Engineer: What is the target?

Analyst: A SinR family protein from Mycobacteriaceae, possibly just one domain of it. The structures and outcomes we discuss are all computed, and none is measured.

Engineer: The target sequence is: MSTYYVVSYDLSKPGRDYEELHKFLRSHRDWAKVLESVWIVESDLTQLELVNAALKHMDANDHIIVTPYTGVAAWYNISPEVQKWIQKTHVS

The starting binder, a 112-residue nanobody, is: EVQLVESGGGLVQAGGSLRLSCVASGITVEDNVLAWYRQPPGNERDWVATIISDTLYYADSVKGRFTVSRDNAKNTLYLQMNSLEPEDTATYYCWDGDNKIWGQGTLVTVSS

Predicted complex (target, then binder):
Amino acid sequence: MSTYYVVSYDLSKPGRDYEELHKFLRSHRDWAKVLESVWIVESDLTQLELVNAALKHMDANDHIIVTPYTGVAAWYNISPEVQKWIQKTHVS
Amino acid sequence: EVQLVESGGGLVQAGGSLRLSCVASGITVEDNVLAWYRQPPGNERDWVATIISDTLYYADSVKGRFTVSRDNAKNTLYLQMNSLEPEDTATYYCWDGDNKIWGQGTLVTVSS
């Protein structure tokens, strides 16, 4: 059973390569990078499991929150590709 | 053009083993995010395993029985399945997360 999550993080080391974190986020059933540090992912993991797995690709000083995404969002000035993705995943 | 082609599925008795292959073209298995999913008959696709660089992730239901690996020279992702049970019966798919591309799948049937 899969669930959509909002994943948001603060990364404390400018210039550090967080490509493995990004690869981890892209490994899920579906995903969108909505903002530089905000993703929506469809995952088979629980919130706690998702945080614990993501931490394997982060430093001790980094911050992360994972919360269920309801399928309803409002936005301003995000890319057309992401808008289309959000509209596709909308649940009324 | 990115393509993923799975093979190695078939009929196997419970307790048996199979190795699935996913041959990639248009990408390299070394550089891309790849995962295995499975779809049991009449059900949604379930995540099975992921390999990211040197980090391996497994669903709890397959942990200790399945091993994901890759062969960069053959541009192939593998899933070694041991101690198979009837609940492992599914169509197995290779998934490229970077391009959001699924393979066509290979059917695994585990008889009791």

Where is the site?

Analyst: It spans helical target residues, including E20, K23, F24, R26, S27, A53, K56 and H57, loop residues such as H28, R29, D44 and L45, and a strand carrying D30 and W31. Numbering runs sequentially along each chain, without an antibody scheme. Each design is compared with the baseline, the best so far.

Engineer: Do Y57T and G97A in the binder improve complementarity with the target?

Analyst: No, predicted binding worsens greatly. Binder Y57, in CDR2, lies against target F24, A53 and K56 and hydrogen-bonds to target H57. The backbone of G97, in CDR3, bonds to target W31. The mutant has no reliable pose, and either mutation could be responsible.

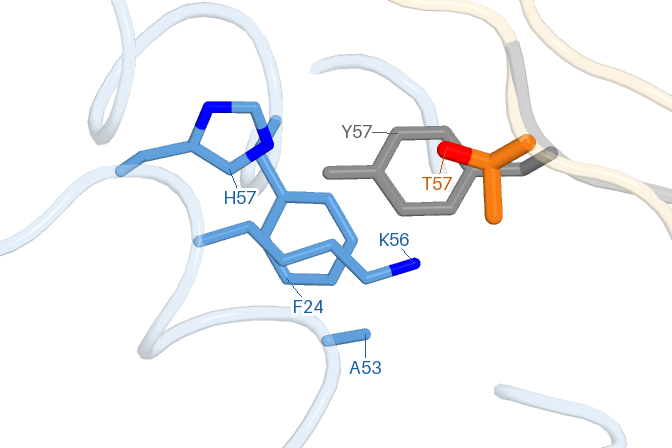
Y57T beside target F24, A53, K56 and H57, with the old side chain gray, the new one orange and target residues blue. Dashes in these pictures mark polar contacts in a single prediction; a bond that most other predictions lack is treated as absent in the text.

Engineer: K100V would impair recognition of the target. True?

Analyst: True, predicted recognition suffers badly, with no convincing complex. Binder K100, in CDR3, forms a salt bridge with target D30, rests on target W31 and hydrogen-bonds to its backbone. Valine presumably lacks the reach and charge to replace it.

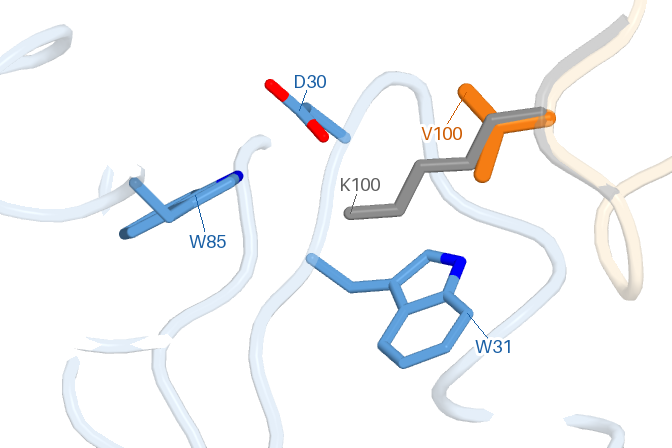
K100V on the baseline pose, with target D30, W31 and W85.

Engineer: Do S53D and G97S reduce the binder's hold?

Analyst: Yes, the predicted hold is reduced, and the pose is uncertain. Binder S53, in CDR2, hydrogen-bonds to target E20, which an aspartate might repel. G97 gains a side chain at the same time, so the causes are mixed.

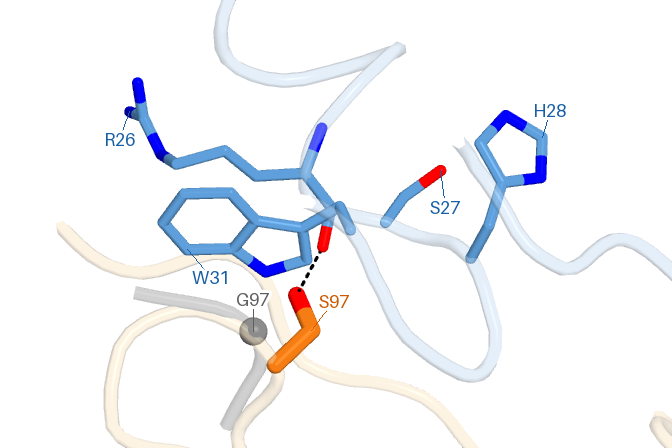
G97S with target R26, S27, H28 and W31.

Engineer: Is binding lost with Y57H?

Analyst: No, a large gain is predicted, and this becomes the baseline. Histidine keeps the contacts with target F24 and A53 and the hydrogen bond to target H57, though it leaves target K56. Binder I52 gains contact with target E20 and H57, and binder S53 with target E20. The smaller ring may let CDR2 settle closer.

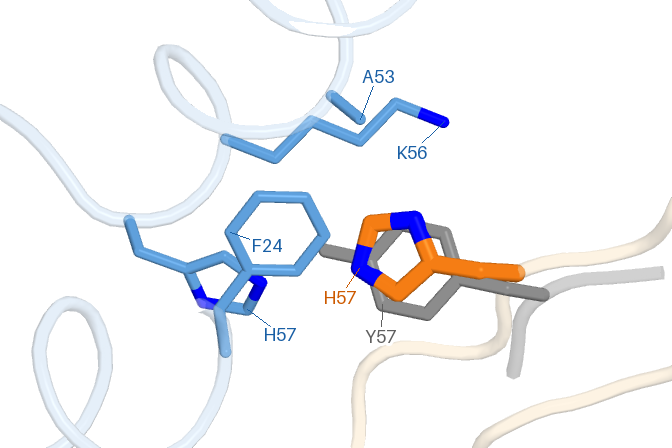
Y57H with target F24, A53, K56 and H57.

Engineer: Are I52E and W95D harmful or helpful to the complex?

Analyst: Very harmful, in the prediction, leaving no dependable pose. Binder I52 nestles among target E20, K23, F24 and H57. W95, in CDR3, covers target R29 and bonds to the backbone of target S27 and H28. Burying acids in place of these hydrophobic side chains is probably costly, though their shares are unknown.

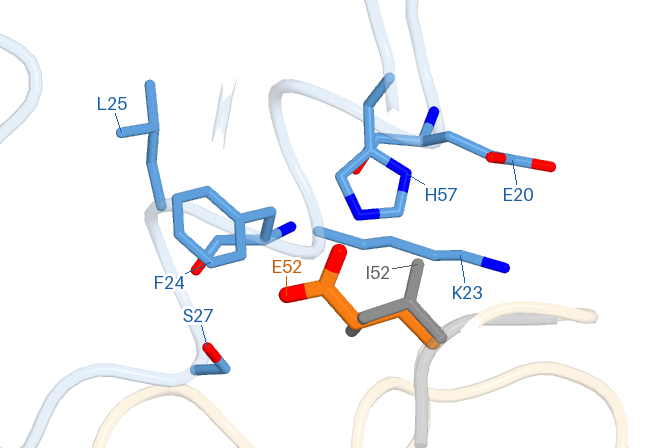
I52E on the baseline pose, with target E20, K23, F24 and H57.

Engineer: Do I52Y and K100I improve the fit?

Analyst: No, modelled binding is far worse, and the binder cannot be placed reliably. Tyrosine may crowd the space by target F24, while isoleucine cannot form the salt bridge to target D30. Either could suffice.

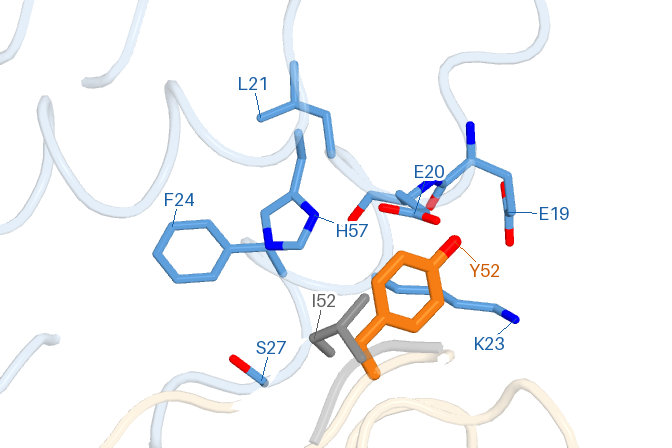
I52Y on the baseline pose, with target E20, K23, F24 and H57.

Engineer: T55S with H57Y would impair recognition. True?

Analyst: True, a large loss is predicted. Binder T55, in CDR2, rests on target K56 and H57, whereas serine only grazes the latter. The restored tyrosine bonds to target H57 and touches target K56, but leaves target F24 and A53. Binder I52 also loses target E20 and H57. That fits the earlier preference for histidine, though serine may contribute.

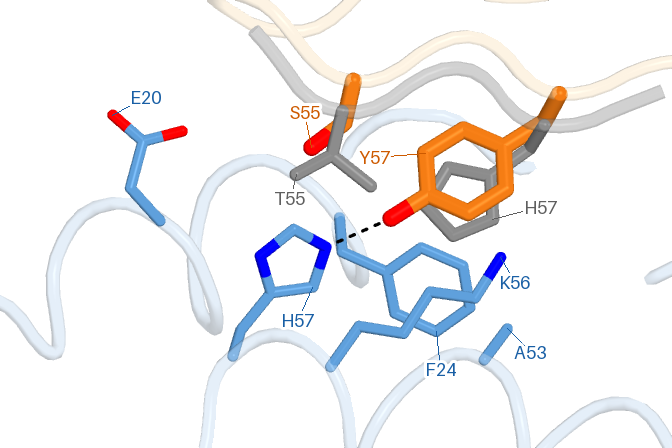
H57Y and T55S with target E20, F24, A53, K56 and H57.

Engineer: Do D31A and T55L loosen the hold?

Analyst: Yes, it is predicted to weaken. Binder D31, in CDR1, only brushes target K23, and alanine gains a backbone hydrogen bond to it. Leucine keeps threonine's contacts with target K56 and H57. These contacts do not explain the decline.

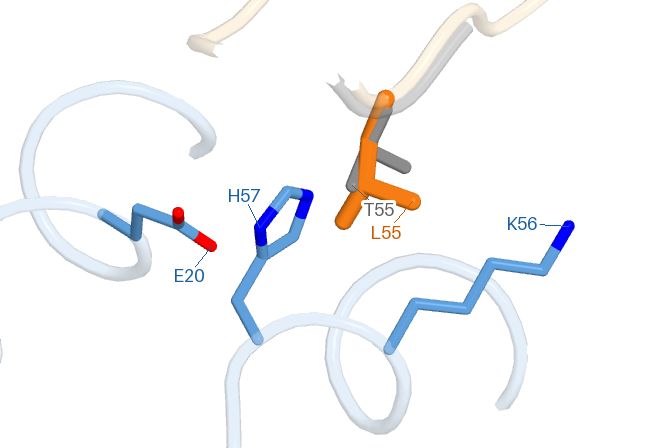
T55L with target E20, K56 and H57.

Engineer: Is binding lost with L56T?

Analyst: No, predicted binding is roughly preserved, and the baseline stays. Either side chain at this CDR2 position hardly reaches target K56, which probably explains the tolerance. Binder W95 loses its bond to the backbone of target S27 at little apparent cost.

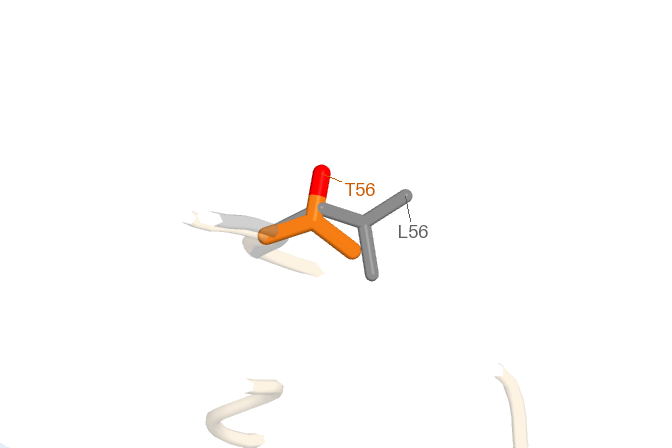
L56T, with no target residue near enough to draw.

Engineer: Are T55A and G97Y harmful or helpful?

Analyst: Strongly harmful by prediction, with no credible pose. Alanine offers less surface to target K56 and H57, and tyrosine adds bulk where the binder's backbone meets target W31. Both are plausible causes.

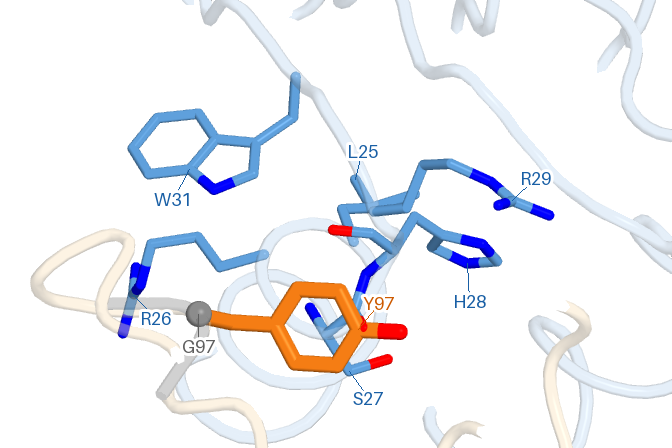
G97Y on the baseline pose, with target R26, S27, H28 and W31.

Engineer: Do T50L and K100R improve complementarity?

Analyst: Yes, predicted binding improves, and both enter the baseline. Binder T50, in CDR2, just skims target S27, while leucine fits against both S27 and F24. Arginine keeps lysine's interactions with target D30 and W31. Binder H57 regains target K56 and W95 presses on target H28, while binder W47 and S53 lose some packing. The added hydrophobic contact may help, but neither mutation can take sole credit.

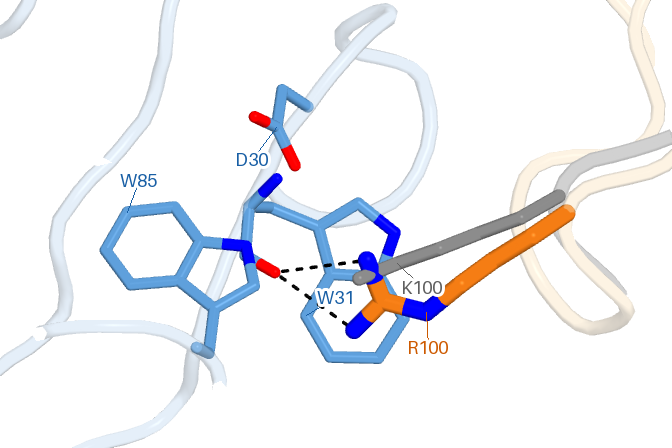
K100R with target D30, W31 and W85.

Engineer: L50Q would impair recognition. True?

Analyst: True, predicted recognition declines. Glutamine hydrogen-bonds to target S27 but gives up the packing on target F24. Binder S53 also trades its hydrogen bond to target E20 for simple contact. A nonpolar side chain seems better suited beside the phenylalanine ring.

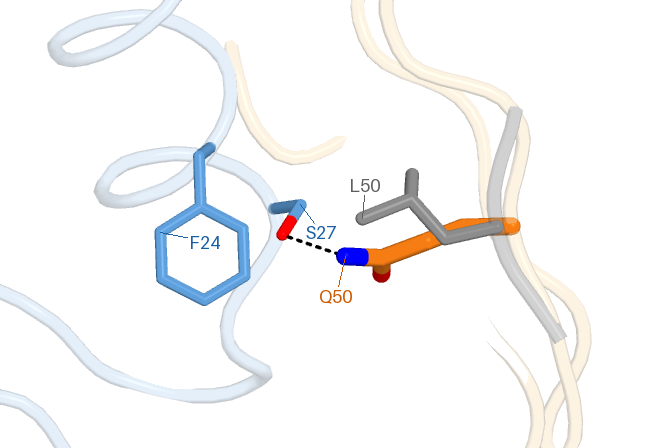
L50Q with target F24 and S27.

Engineer: Do S53Y and G97Q reduce the hold?

Analyst: Yes, sharply in the prediction, and no trustworthy pose emerges. Both enlarge small binder residues, one bonded to target E20 and the other to target W31. Crowding at either is possible.

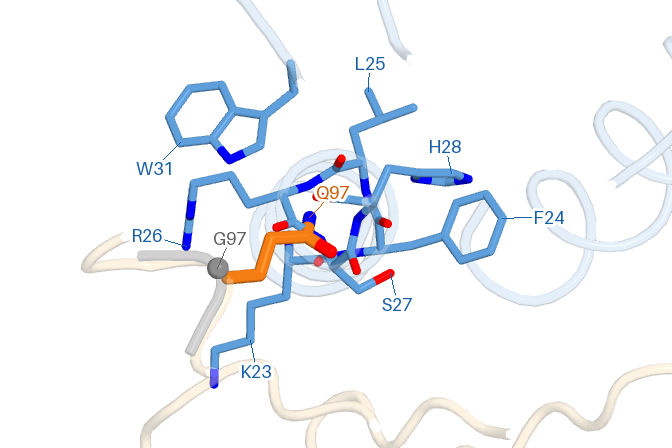
G97Q on the baseline pose, with target R26, S27, H28 and W31.

Engineer: Is binding lost with D31S and H57F?

Analyst: Yes, predicted binding falls steeply. Serine gains a backbone bond to target K23. Phenylalanine touches target F24, A53, K56 and H57 but cannot keep the hydrogen bond to that histidine. The missing bond may matter, but so may losing binder D31, as the design containing D31A also declines.

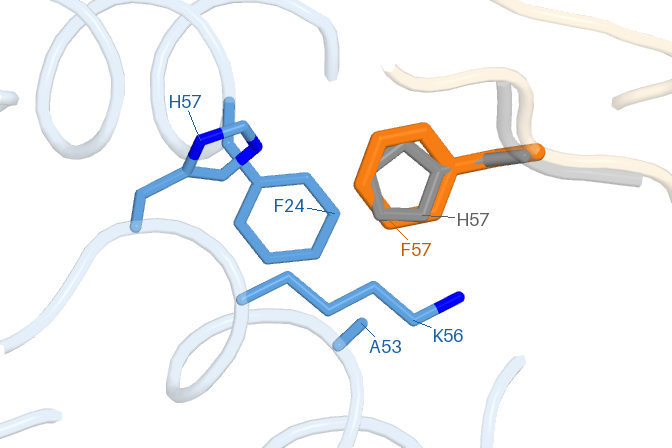
H57F with target F24, A53, K56 and H57.

Engineer: Are V33I and D98P harmful or helpful?

Analyst: They are predicted to be very harmful, and the pose is unresolved. Binder V33, in CDR1, sits against target K23, R26 and S27, where isoleucine might be too large. Proline removes the salt bridge from binder D98 to target R26 and may distort CDR3. The effects cannot be separated.

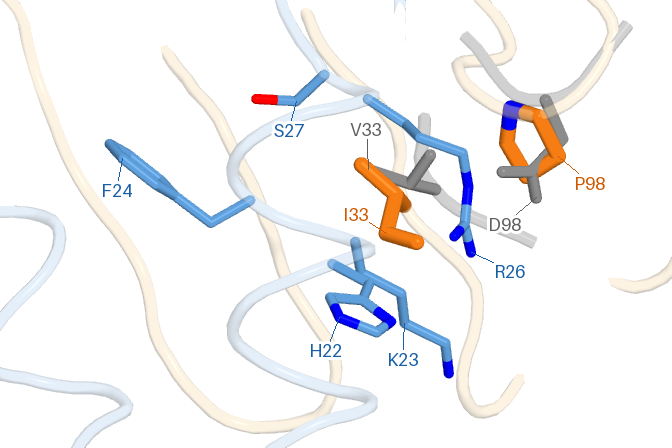
V33I and D98P on the baseline pose, with target K23, R26 and S27.

Engineer: Does I52R improve the fit?

Analyst: No, predicted binding is much worse, without a reliable pose. Arginine could in principle pair with target E20, but this position also touches target K23, F24 and H57. It seems to need a compact hydrophobic residue, consistent with the glutamate and tyrosine designs.

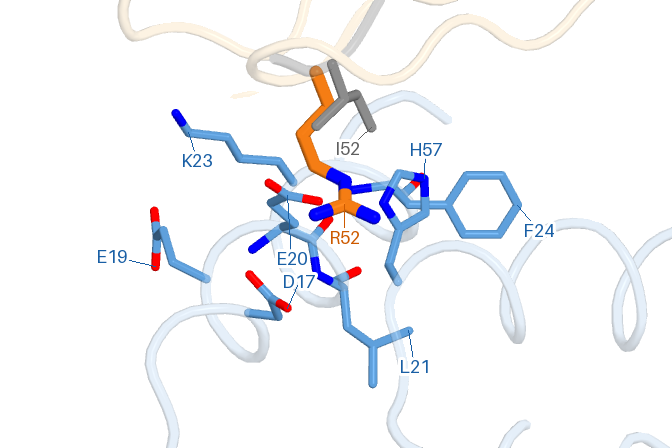
I52R on the baseline pose, with target E20, K23, F24 and H57.

Engineer: L56F with R100N would impair recognition. True?

Analyst: True, severely in the model, which finds no convincing pose. Asparagine lacks the charge to pair with target D30 and is short for covering target W31. That is the likelier cause, although a ring at the peripheral binder position 56 may also interfere.

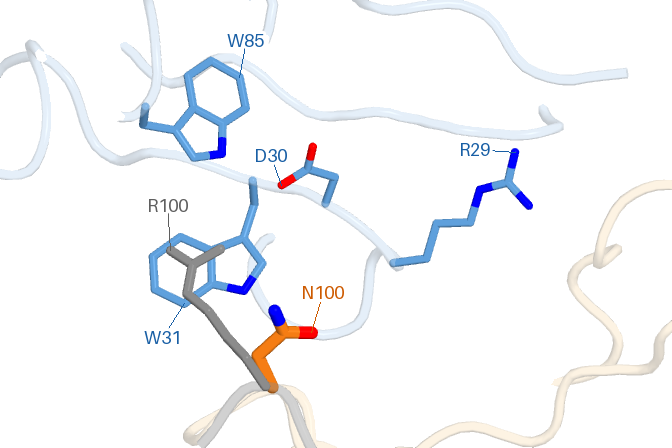
R100N on the baseline pose, with target R29, D30, W31 and W85.

Engineer: Does R100Y weaken the hold?

Analyst: Yes, the expected hold is far weaker, and the placement is unreliable. Tyrosine might stack on target W31 but cannot form a salt bridge with target D30. Together with K100V, this suggests that a long, positive side chain matters here.

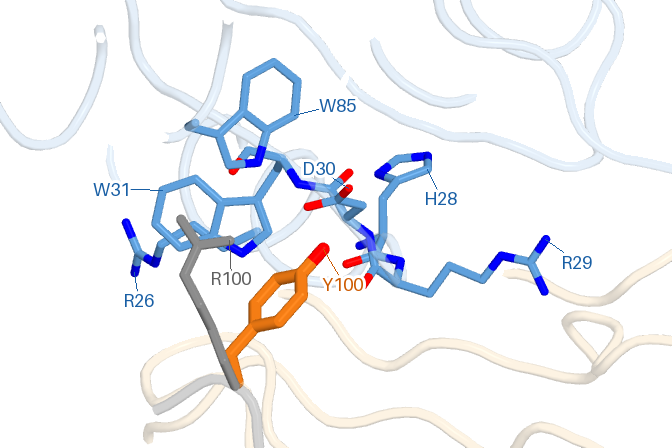
R100Y on the baseline pose, with target R29, D30, W31 and W85.

Engineer: Is binding lost with G97S alone?

Analyst: Yes, the predicted decline is large. Serine keeps the backbone bond to target W31, adds one to the backbone of target R26 and touches target S27. But binder V33 loses target R26, L50 loses target F24, and W95 loses its bond to target S27. Even a small side chain appears to shift the binder, which fits the decline of every design replacing this glycine.

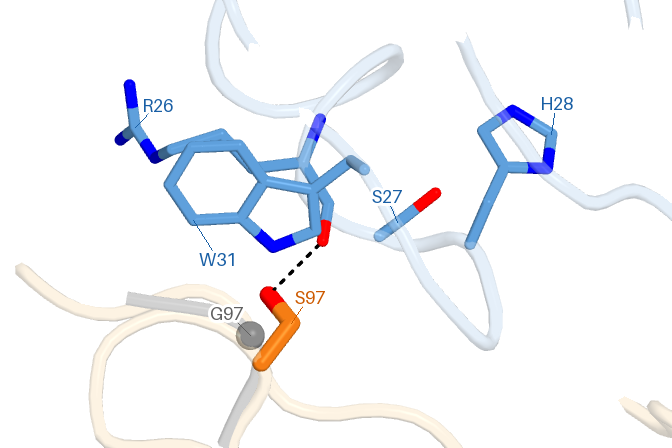
G97S with target R26, S27, H28 and W31.

Engineer: Which design is best overall?

Analyst: The one carrying T50L, Y57H and K100R. It is predicted to bind far better than the start, with moderate confidence in its interface.

Its sequence is: EVQLVESGGGLVQAGGSLRLSCVASGITVEDNVLAWYRQPPGNERDWVALIISDTLHYADSVKGRFTVSRDNAKNTLYLQMNSLEPEDTATYYCWDGDNRIWGQGTLVTVSS

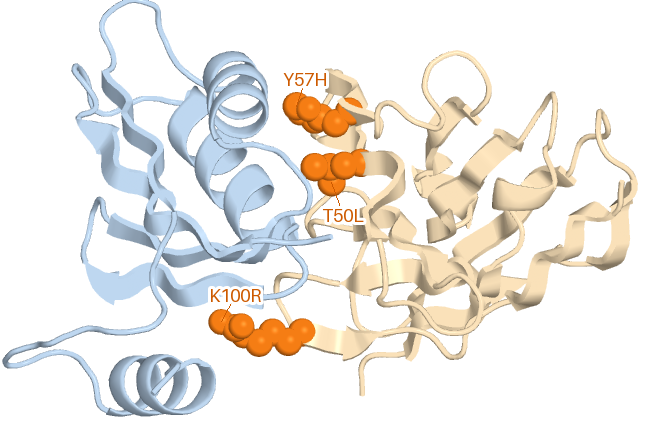
The final complex, with the target pale blue, the binder pale orange and side chains changed from the start as orange spheres.

Engineer: What does this target want from a binder?

Analyst: In CDR2, the predictions favor hydrophobic L50 and I52 around target F24, and a histidine at 57 that packs there while hydrogen-bonding to target H57. In CDR3, they favor glycine at 97 and arginine or lysine at 100, facing target D30 and W31.

Binder V33, S53, T55, W95 and D98 also carry the modelled interface, and keeping them and D31 is the cautious choice, although none is mutated alone. Framework residues Y37, E44, R45, W47 and W102 add untested contacts around target R29, D44 and L45. Binder position 56 tolerates threonine.

The predictions argue against charge or bulk at binder position 52, glutamine at 50, a larger ring at 57, a side chain at 97 and an uncharged residue at 100. They also disfavor gaining a hydrogen bond at the expense of packing around target F24.